# Reshaping a minibinder for a putative glycosyl transferase

The starting design is an 89-residue minibinder set against a putative glycosyl transferase from Morganellaceae. All structures and binding outcomes here come from computation, and none has been measured.

Target sequence: MSSSFPQLSIVVAVFNGEKFLPQFFNCLHAQQLENWELILVDDGSTDNSRQILDKWEKHFPNVTILTQENQGVSVARNTGFAVAKGGIRCFS

Starting design: MSSSEESIDEFFDRLEKFLEPLSEVIKKSKGENEMYPFAIIRLGGDELPKMKLKNFKENKDEIVKEIKKELKKIFKKYGLDVDIEVVVD

The predicted pose of the binder on its target:
């Protein structure tokens, strides 16, 4: 059982992002993600997005990648929100 | 700036540093191949005692509203119009 939770969870839905994902991950490489998590939801991409996501996932322990059938951005957002672990107790 | 605590201002600064380079990639994806950022801010857990707010108010609902407002301002500054969910334990 983990004793720490991320302060911030960011969900990003991806659909056919092959042209942008390498640059996205290169930018992410230089960032501080301590106590944060990033959840990428592949919404049934038909390009090389999944292969790119799989390649990069192991390099970012704070990144979670999910895959679903193409159901649109609202469903992809909810898929990511369902697994988000971010927990900050606000001024209790 | 103490390494033992992260103030709310330091948290917002770190968020801006995170968003600045990524926002350019996300904006370029709009139209044909889209990346849609959505933020969940979960408030609770072990990290809150280490965060300090400038205006500590008795009404937690107003504190949550203020945090959502500031987060939306930050994301919008980088051209990202996001939905934000604040979860309080």

The binder's first strand runs alongside a target strand, with Tyr36, Phe38 and Ile40 making backbone hydrogen bonds to the target's Ala13, Val11 and Ser9. Its first helix lays Phe18, Leu22 and Val25 on a hydrophobic surface that includes target Phe20, Phe24, Leu28 and Trp36. Binder Asp83 forms a salt bridge with target Arg77.

Each candidate mutates the working design, the best binder so far, and is compared with it.

## E34A and I40Q

What do E34A and I40Q do to the starting design?

They are predicted to stabilize the complex, and this candidate becomes the working design. In the binder's loop, Ala34 keeps the backbone hydrogen bond to target Phe15 and adds contact with target Phe20, whose ring may suit a methyl group better than a carboxylate. Gln40 preserves the strand pairing and still touches target Phe81. Either mutation could be responsible.

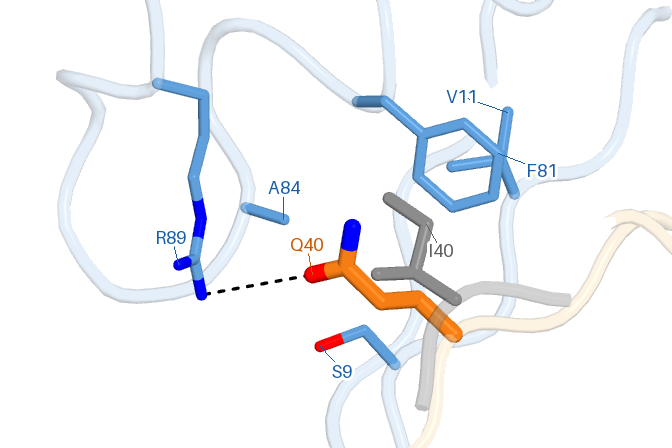
I40Q near target Ser9 and Phe81, with the old side chain in gray, the new one in orange and target residues in blue. Only one of the repeated predictions is pictured each time, with dashes for its possible hydrogen bonds; the text follows the consensus of the predictions, so the two can differ.

## M35L and R42E

How does the strand respond to M35L and R42E?

Predicted affinity is far lower, and the binder can no longer be placed reliably. Its Met35 had nestled among target Val12, Phe20, Leu21 and Phe24, while its Arg42 paired with the backbone of target Gln7. Branched leucine may fit poorly, or the charge reversal may be costly, but no dependable structure exists to decide.

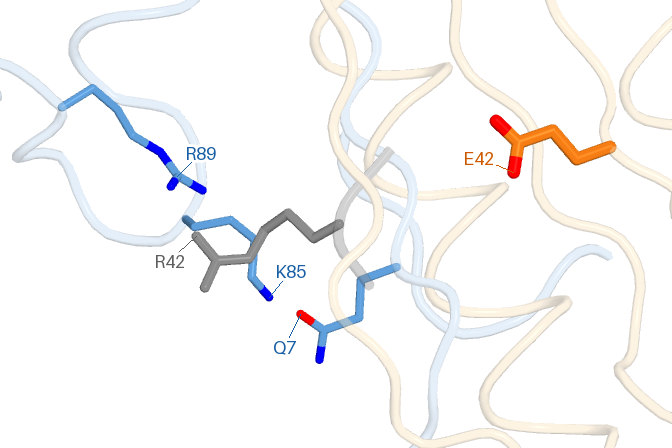
R42E near target Gln7, Lys85 and Arg89, with the candidate overlaid on the earlier pose.

## S29T and V87E

What follows from S29T and V87E?

The candidate scores below the working design. Binder Thr29 touches target Phe20 as serine did, and Glu87, in the second strand, newly reaches target Ile88. However, binder Leu22 loses target Cys27 and Leu28. Threonine's extra bulk may nudge the helix, though the glutamate could also matter.

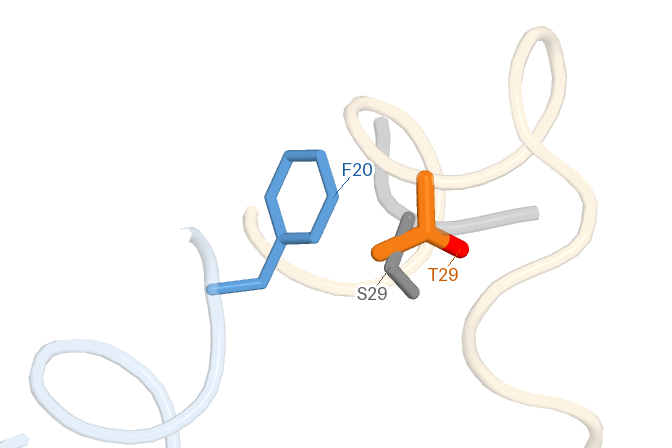
S29T beside target Phe20.

## P37I and Q40I

Where do P37I and Q40I leave the design?

The pair is predicted to be neutral and is not kept. Binder Ile37 packs against target Val12 and Phe24, improving on proline's glancing contact, but binder Ile26 loses that same Phe24, so one contact may simply replace another. The restored Ile40 has the same partners as glutamine.

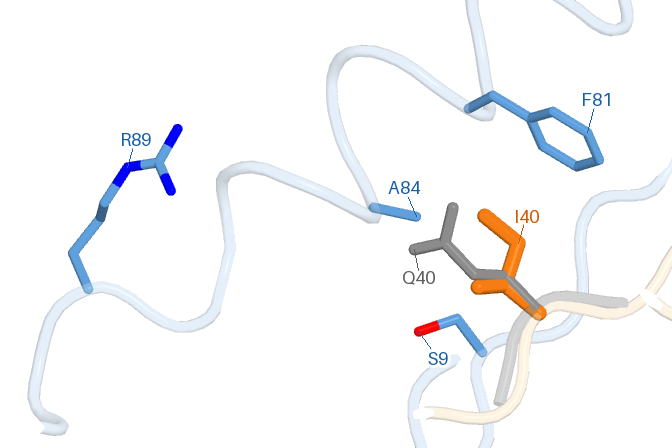
Q40I near target Ser9 and Phe81.

## F11L and G44P

What happens with F11L and G44P?

Predicted affinity is higher, and both mutations enter the working design. On the binder's helix, Phe11 had been touching only target Pro6; leucine also reaches Gln7 and Leu8. At the strand's end, proline covers target Ser4, Phe5 and Pro6, where glycine only grazed Phe5. Binder Gln40 also gains a hydrogen bond to the backbone of target Phe81. A closer fit around the target's N-terminus is a plausible cause.

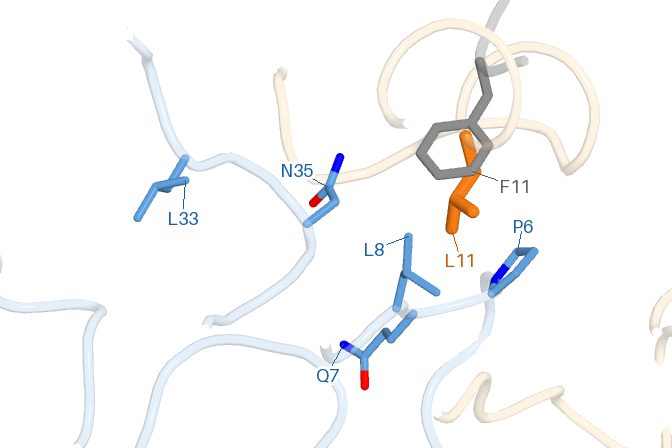
F11L near target Pro6, Gln7 and Leu8.

## L15K and E32D

How does the helix take L15K and E32D?

The calculation disfavors them. Binder Lys15 still touches target Leu8, but brings a charge to a nonpolar spot. Asp32, shorter than glutamate, keeps contact with target Phe20 yet loses the salt bridge to target Lys19. Both changes could contribute.

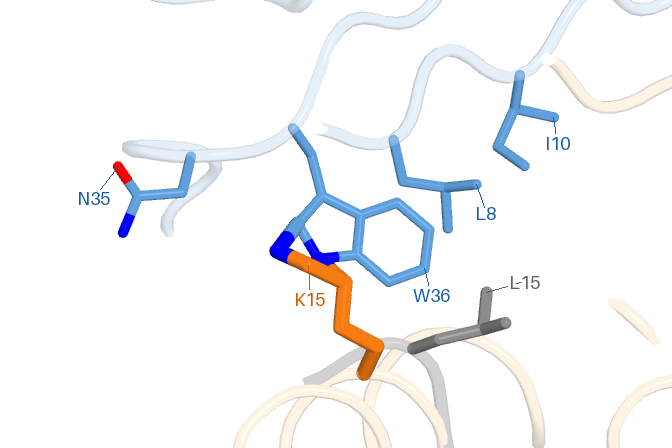
L15K near target Leu8, Ile10 and Trp36.

## I41H and E47N

What is the effect of I41H and E47N?

They are predicted to destabilize the complex greatly. Binder His41 actually gains contact, hydrogen-bonding to the backbone of target Gln7 and resting on Leu8, while Asn47 gives up only a faint touch on target Ser4. Binder Ile8 and Leu11 both lose target Pro6, so histidine may disturb nearby packing. The contacts do not explain so large a drop.

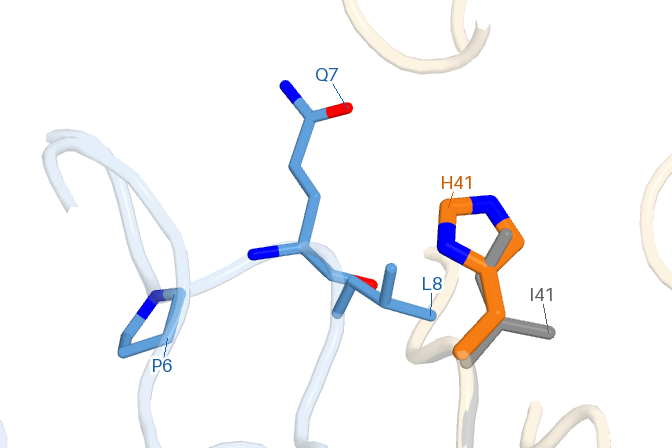
I41H near target Pro6, Gln7 and Leu8.

## Y36I and P44L

How do Y36I and P44L compare?

Predicted affinity is about unchanged, and the working design stays. Binder Ile36 keeps tyrosine's backbone bond to target Ala13 and its contact with Val73, suggesting that a ring is unnecessary there. Leu44 retains only target Phe5 of proline's partners, with no evident net cost.

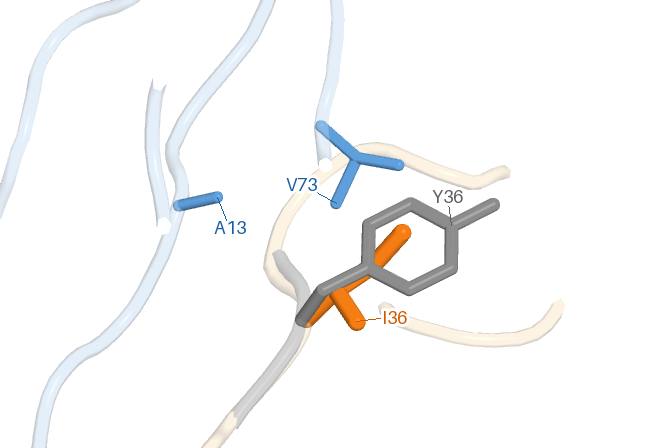
Y36I beside target Ala13 and Val73.

## L22N and I26T

What comes of L22N and I26T?

This pair is predicted to be deleterious. Both binder residues had pressed on target Phe24, with Leu22 also meeting Cys27. Their more polar replacements barely reach this surface, probably leaving the aromatic ring less well buried.

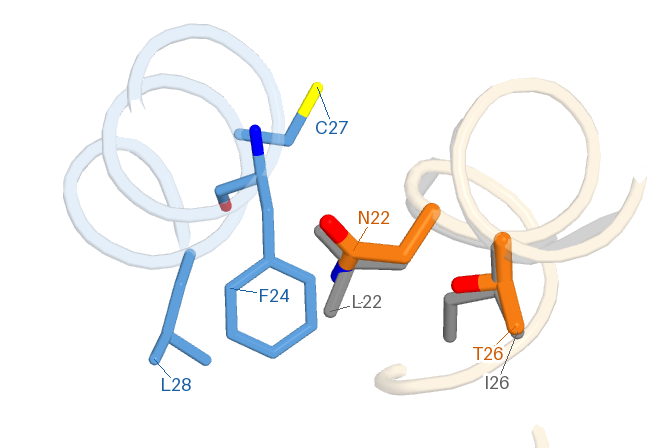
L22N and I26T near target Phe24, Cys27 and Leu28.

## P37K and A39V

Does anything change with P37K and A39V?

The candidate scores far below the working design, and the binder moves. Its Val39 now bonds to the backbone of target Cys90, whereas alanine lay lightly along target Leu8 to Ile10. Lys37 makes only marginal contacts. A long, charged side chain may be hard to house where proline faced target Val11 and Val12.

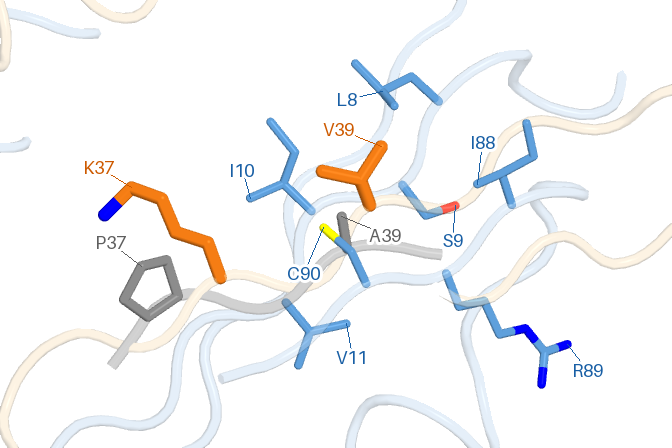
A39V and P37K near target Ile10, Val11 and Cys90.

## M35P and Y36K

What about M35P and Y36K?

Predicted affinity falls sharply, with a shifted pose. Binder Pro35 touches target Phe20 but abandons methionine's partners, Val12, Leu21 and Phe24. Lys36 loses both the backbone bond to target Ala13 and the packing on Val73. Proline lacks an amide hydrogen and restricts the backbone, so it may also distort the strand.

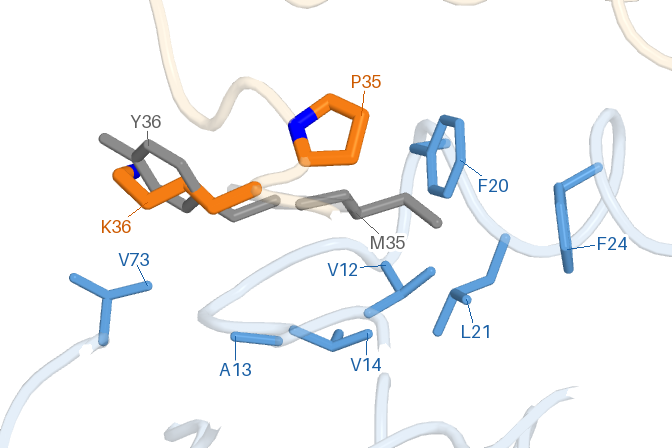
M35P and Y36K near target Val12, Ala13, Phe24 and Val73.

## I26T and P44Q

How does I26T fare alongside P44Q?

Together they are predicted to destabilize the complex. Binder Thr26 leaves target Phe24, and Gln44 leaves target Ser4, Phe5 and Pro6. Neither finds a steady partner, so lost nonpolar packing is the likely cause.

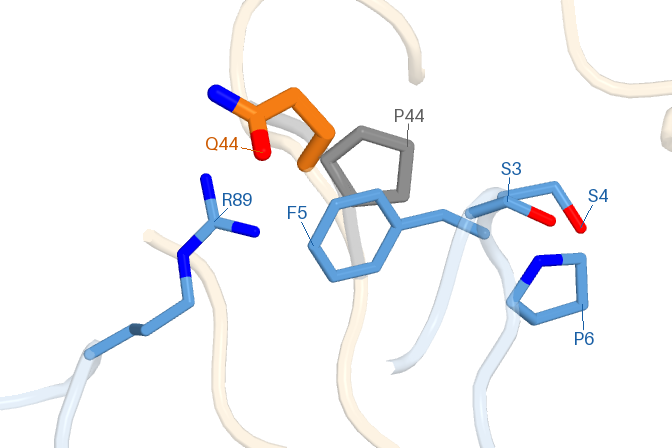
P44Q near target Ser4, Phe5 and Pro6.

## I26L and P37D

What do I26L and P37D bring?

The calculation strongly disfavors them, and the pose changes. Binder Leu26 still meets target Phe24, while Asp37 only brushes target Val11 and Val12. Since lysine at position 37 also accompanied a shift and isoleucine did not, charge beside these valines is the likelier problem.

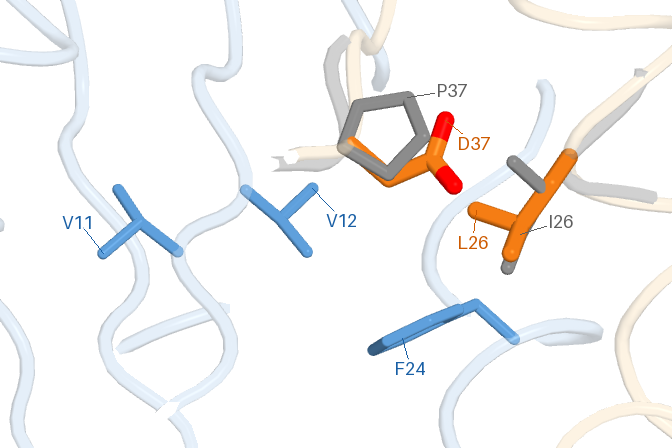
P37D and I26L near target Val11, Val12 and Phe24.

## K17E and F38L

What results from K17E and F38L?

Predicted affinity is lower. Binder position 17 hardly touches target Gln31 with either charge. Leu38 keeps the strand pairing and contacts target Val11, Arg77 and Phe81, but loses Val73. Phenylalanine's broader ring may span this patch better.

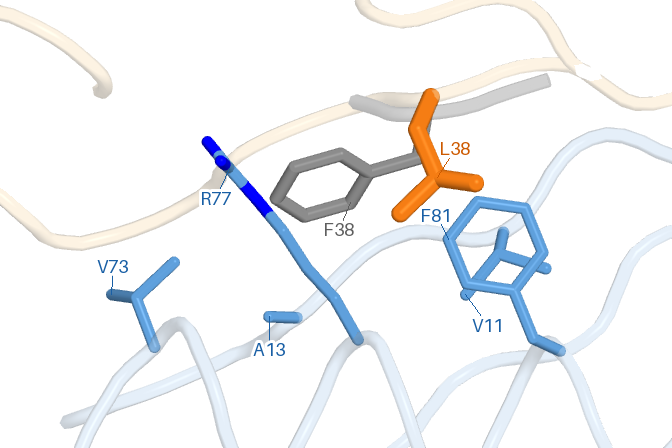
F38L among target Val11, Val73, Arg77 and Phe81.

## L22F and A34G

How are L22F and A34G received?

They score below the working design. Binder Phe22 adds target Leu28 to leucine's contacts, but binder Ile26 loses target Phe24, perhaps through crowding. Gly34 keeps its backbone bond while giving up target Phe20, and binder Glu32 loses its salt bridge.

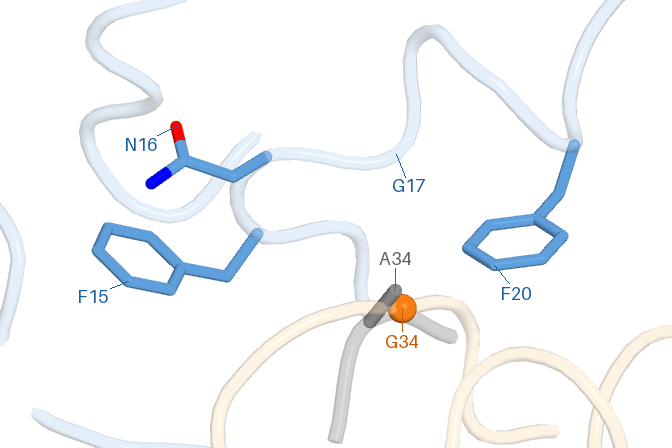
A34G near target Phe15 and Phe20.

## E6F and P44L

What does P44L do when joined by E6F?

The combination is predicted to be strongly deleterious. Binder Phe6 settles on target Phe5 and Pro6, which glutamate only skimmed, while Leu44 merely grazes target Ser3. Leu44 was tolerated alongside Y36I, so the new ring may be displacing other contacts, including that of binder Ile8 with target Pro6.

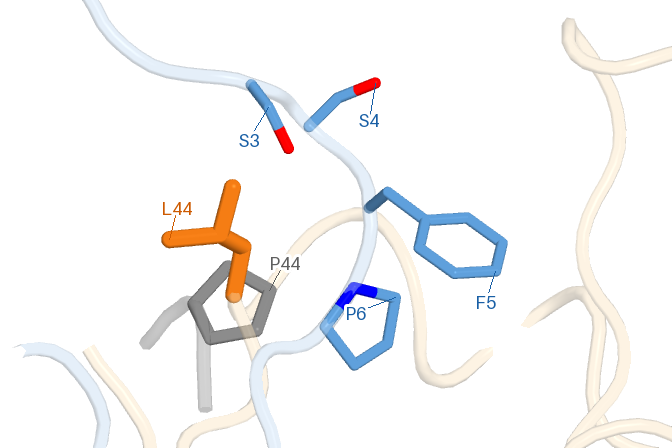
P44L near target Ser3, Ser4, Phe5 and Pro6.

## P21A and S29G

How do P21A and S29G affect the helix?

The calculation favors them, and both are kept. Binder Ala21 packs against target Gln31, which proline scarcely reached, and restores a backbone amide hydrogen that should suit the helix. Gly29 withdraws from target Phe20 as binder Met35 gains that ring and loses target Leu21. Extra room may help, consistent with the poorer result for threonine at 29, though neither mutation is tested alone.

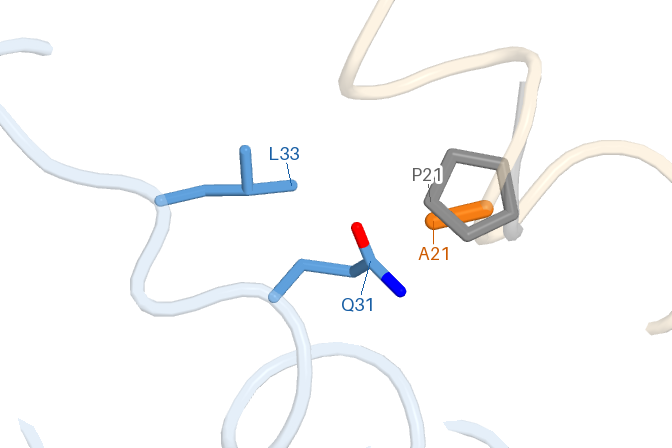
P21A near target Gln31 and Leu33.

## The final design

The best design carries F11L, P21A, S29G, E34A, I40Q and G44P. It scores far above the start, with a confidently predicted interface.

Final sequence: MSSSEESIDELFDRLEKFLEALSEVIKKGKGENAMYPFAQIRLPGDELPKMKLKNFKENKDEIVKEIKKELKKIFKKYGLDVDIEVVVD

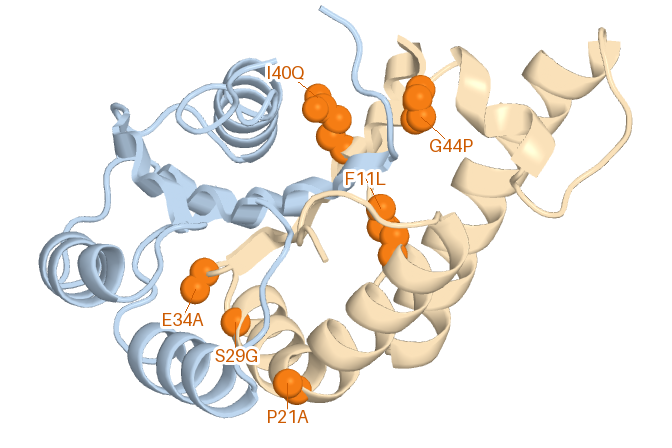
The final complex, with the target in pale blue, the binder in pale orange and the changed side chains as orange spheres.

## What this target wants

The predictions favor a binder strand paired with the target's backbone through positions 34, 36, 38, 40 and 42. They favor methionine at 35 against target Val12 and Phe24, and phenylalanine at 38 across target Val73, Arg77 and Phe81. Position 36 accepts tyrosine or isoleucine, and 37 accepts proline or isoleucine.

On the binder's helix, the preferred pattern is aliphatic side chains at 11, 15, 22 and 26, small residues at 21 and 29, and glutamate at 32 to reach target Lys19. Phe18 and Val25 also carry the interface, although neither is varied. Alanine at 34 meets target Phe20, and proline at 44 covers the target's N-terminus.

The calculations argue against charge at binder positions 15, 36 and 37, polar residues at 22 and 26, replacing Met35 or Ile41, and an aromatic ring at 6. Because the mutations come in pairs, these preferences for single positions remain inferences.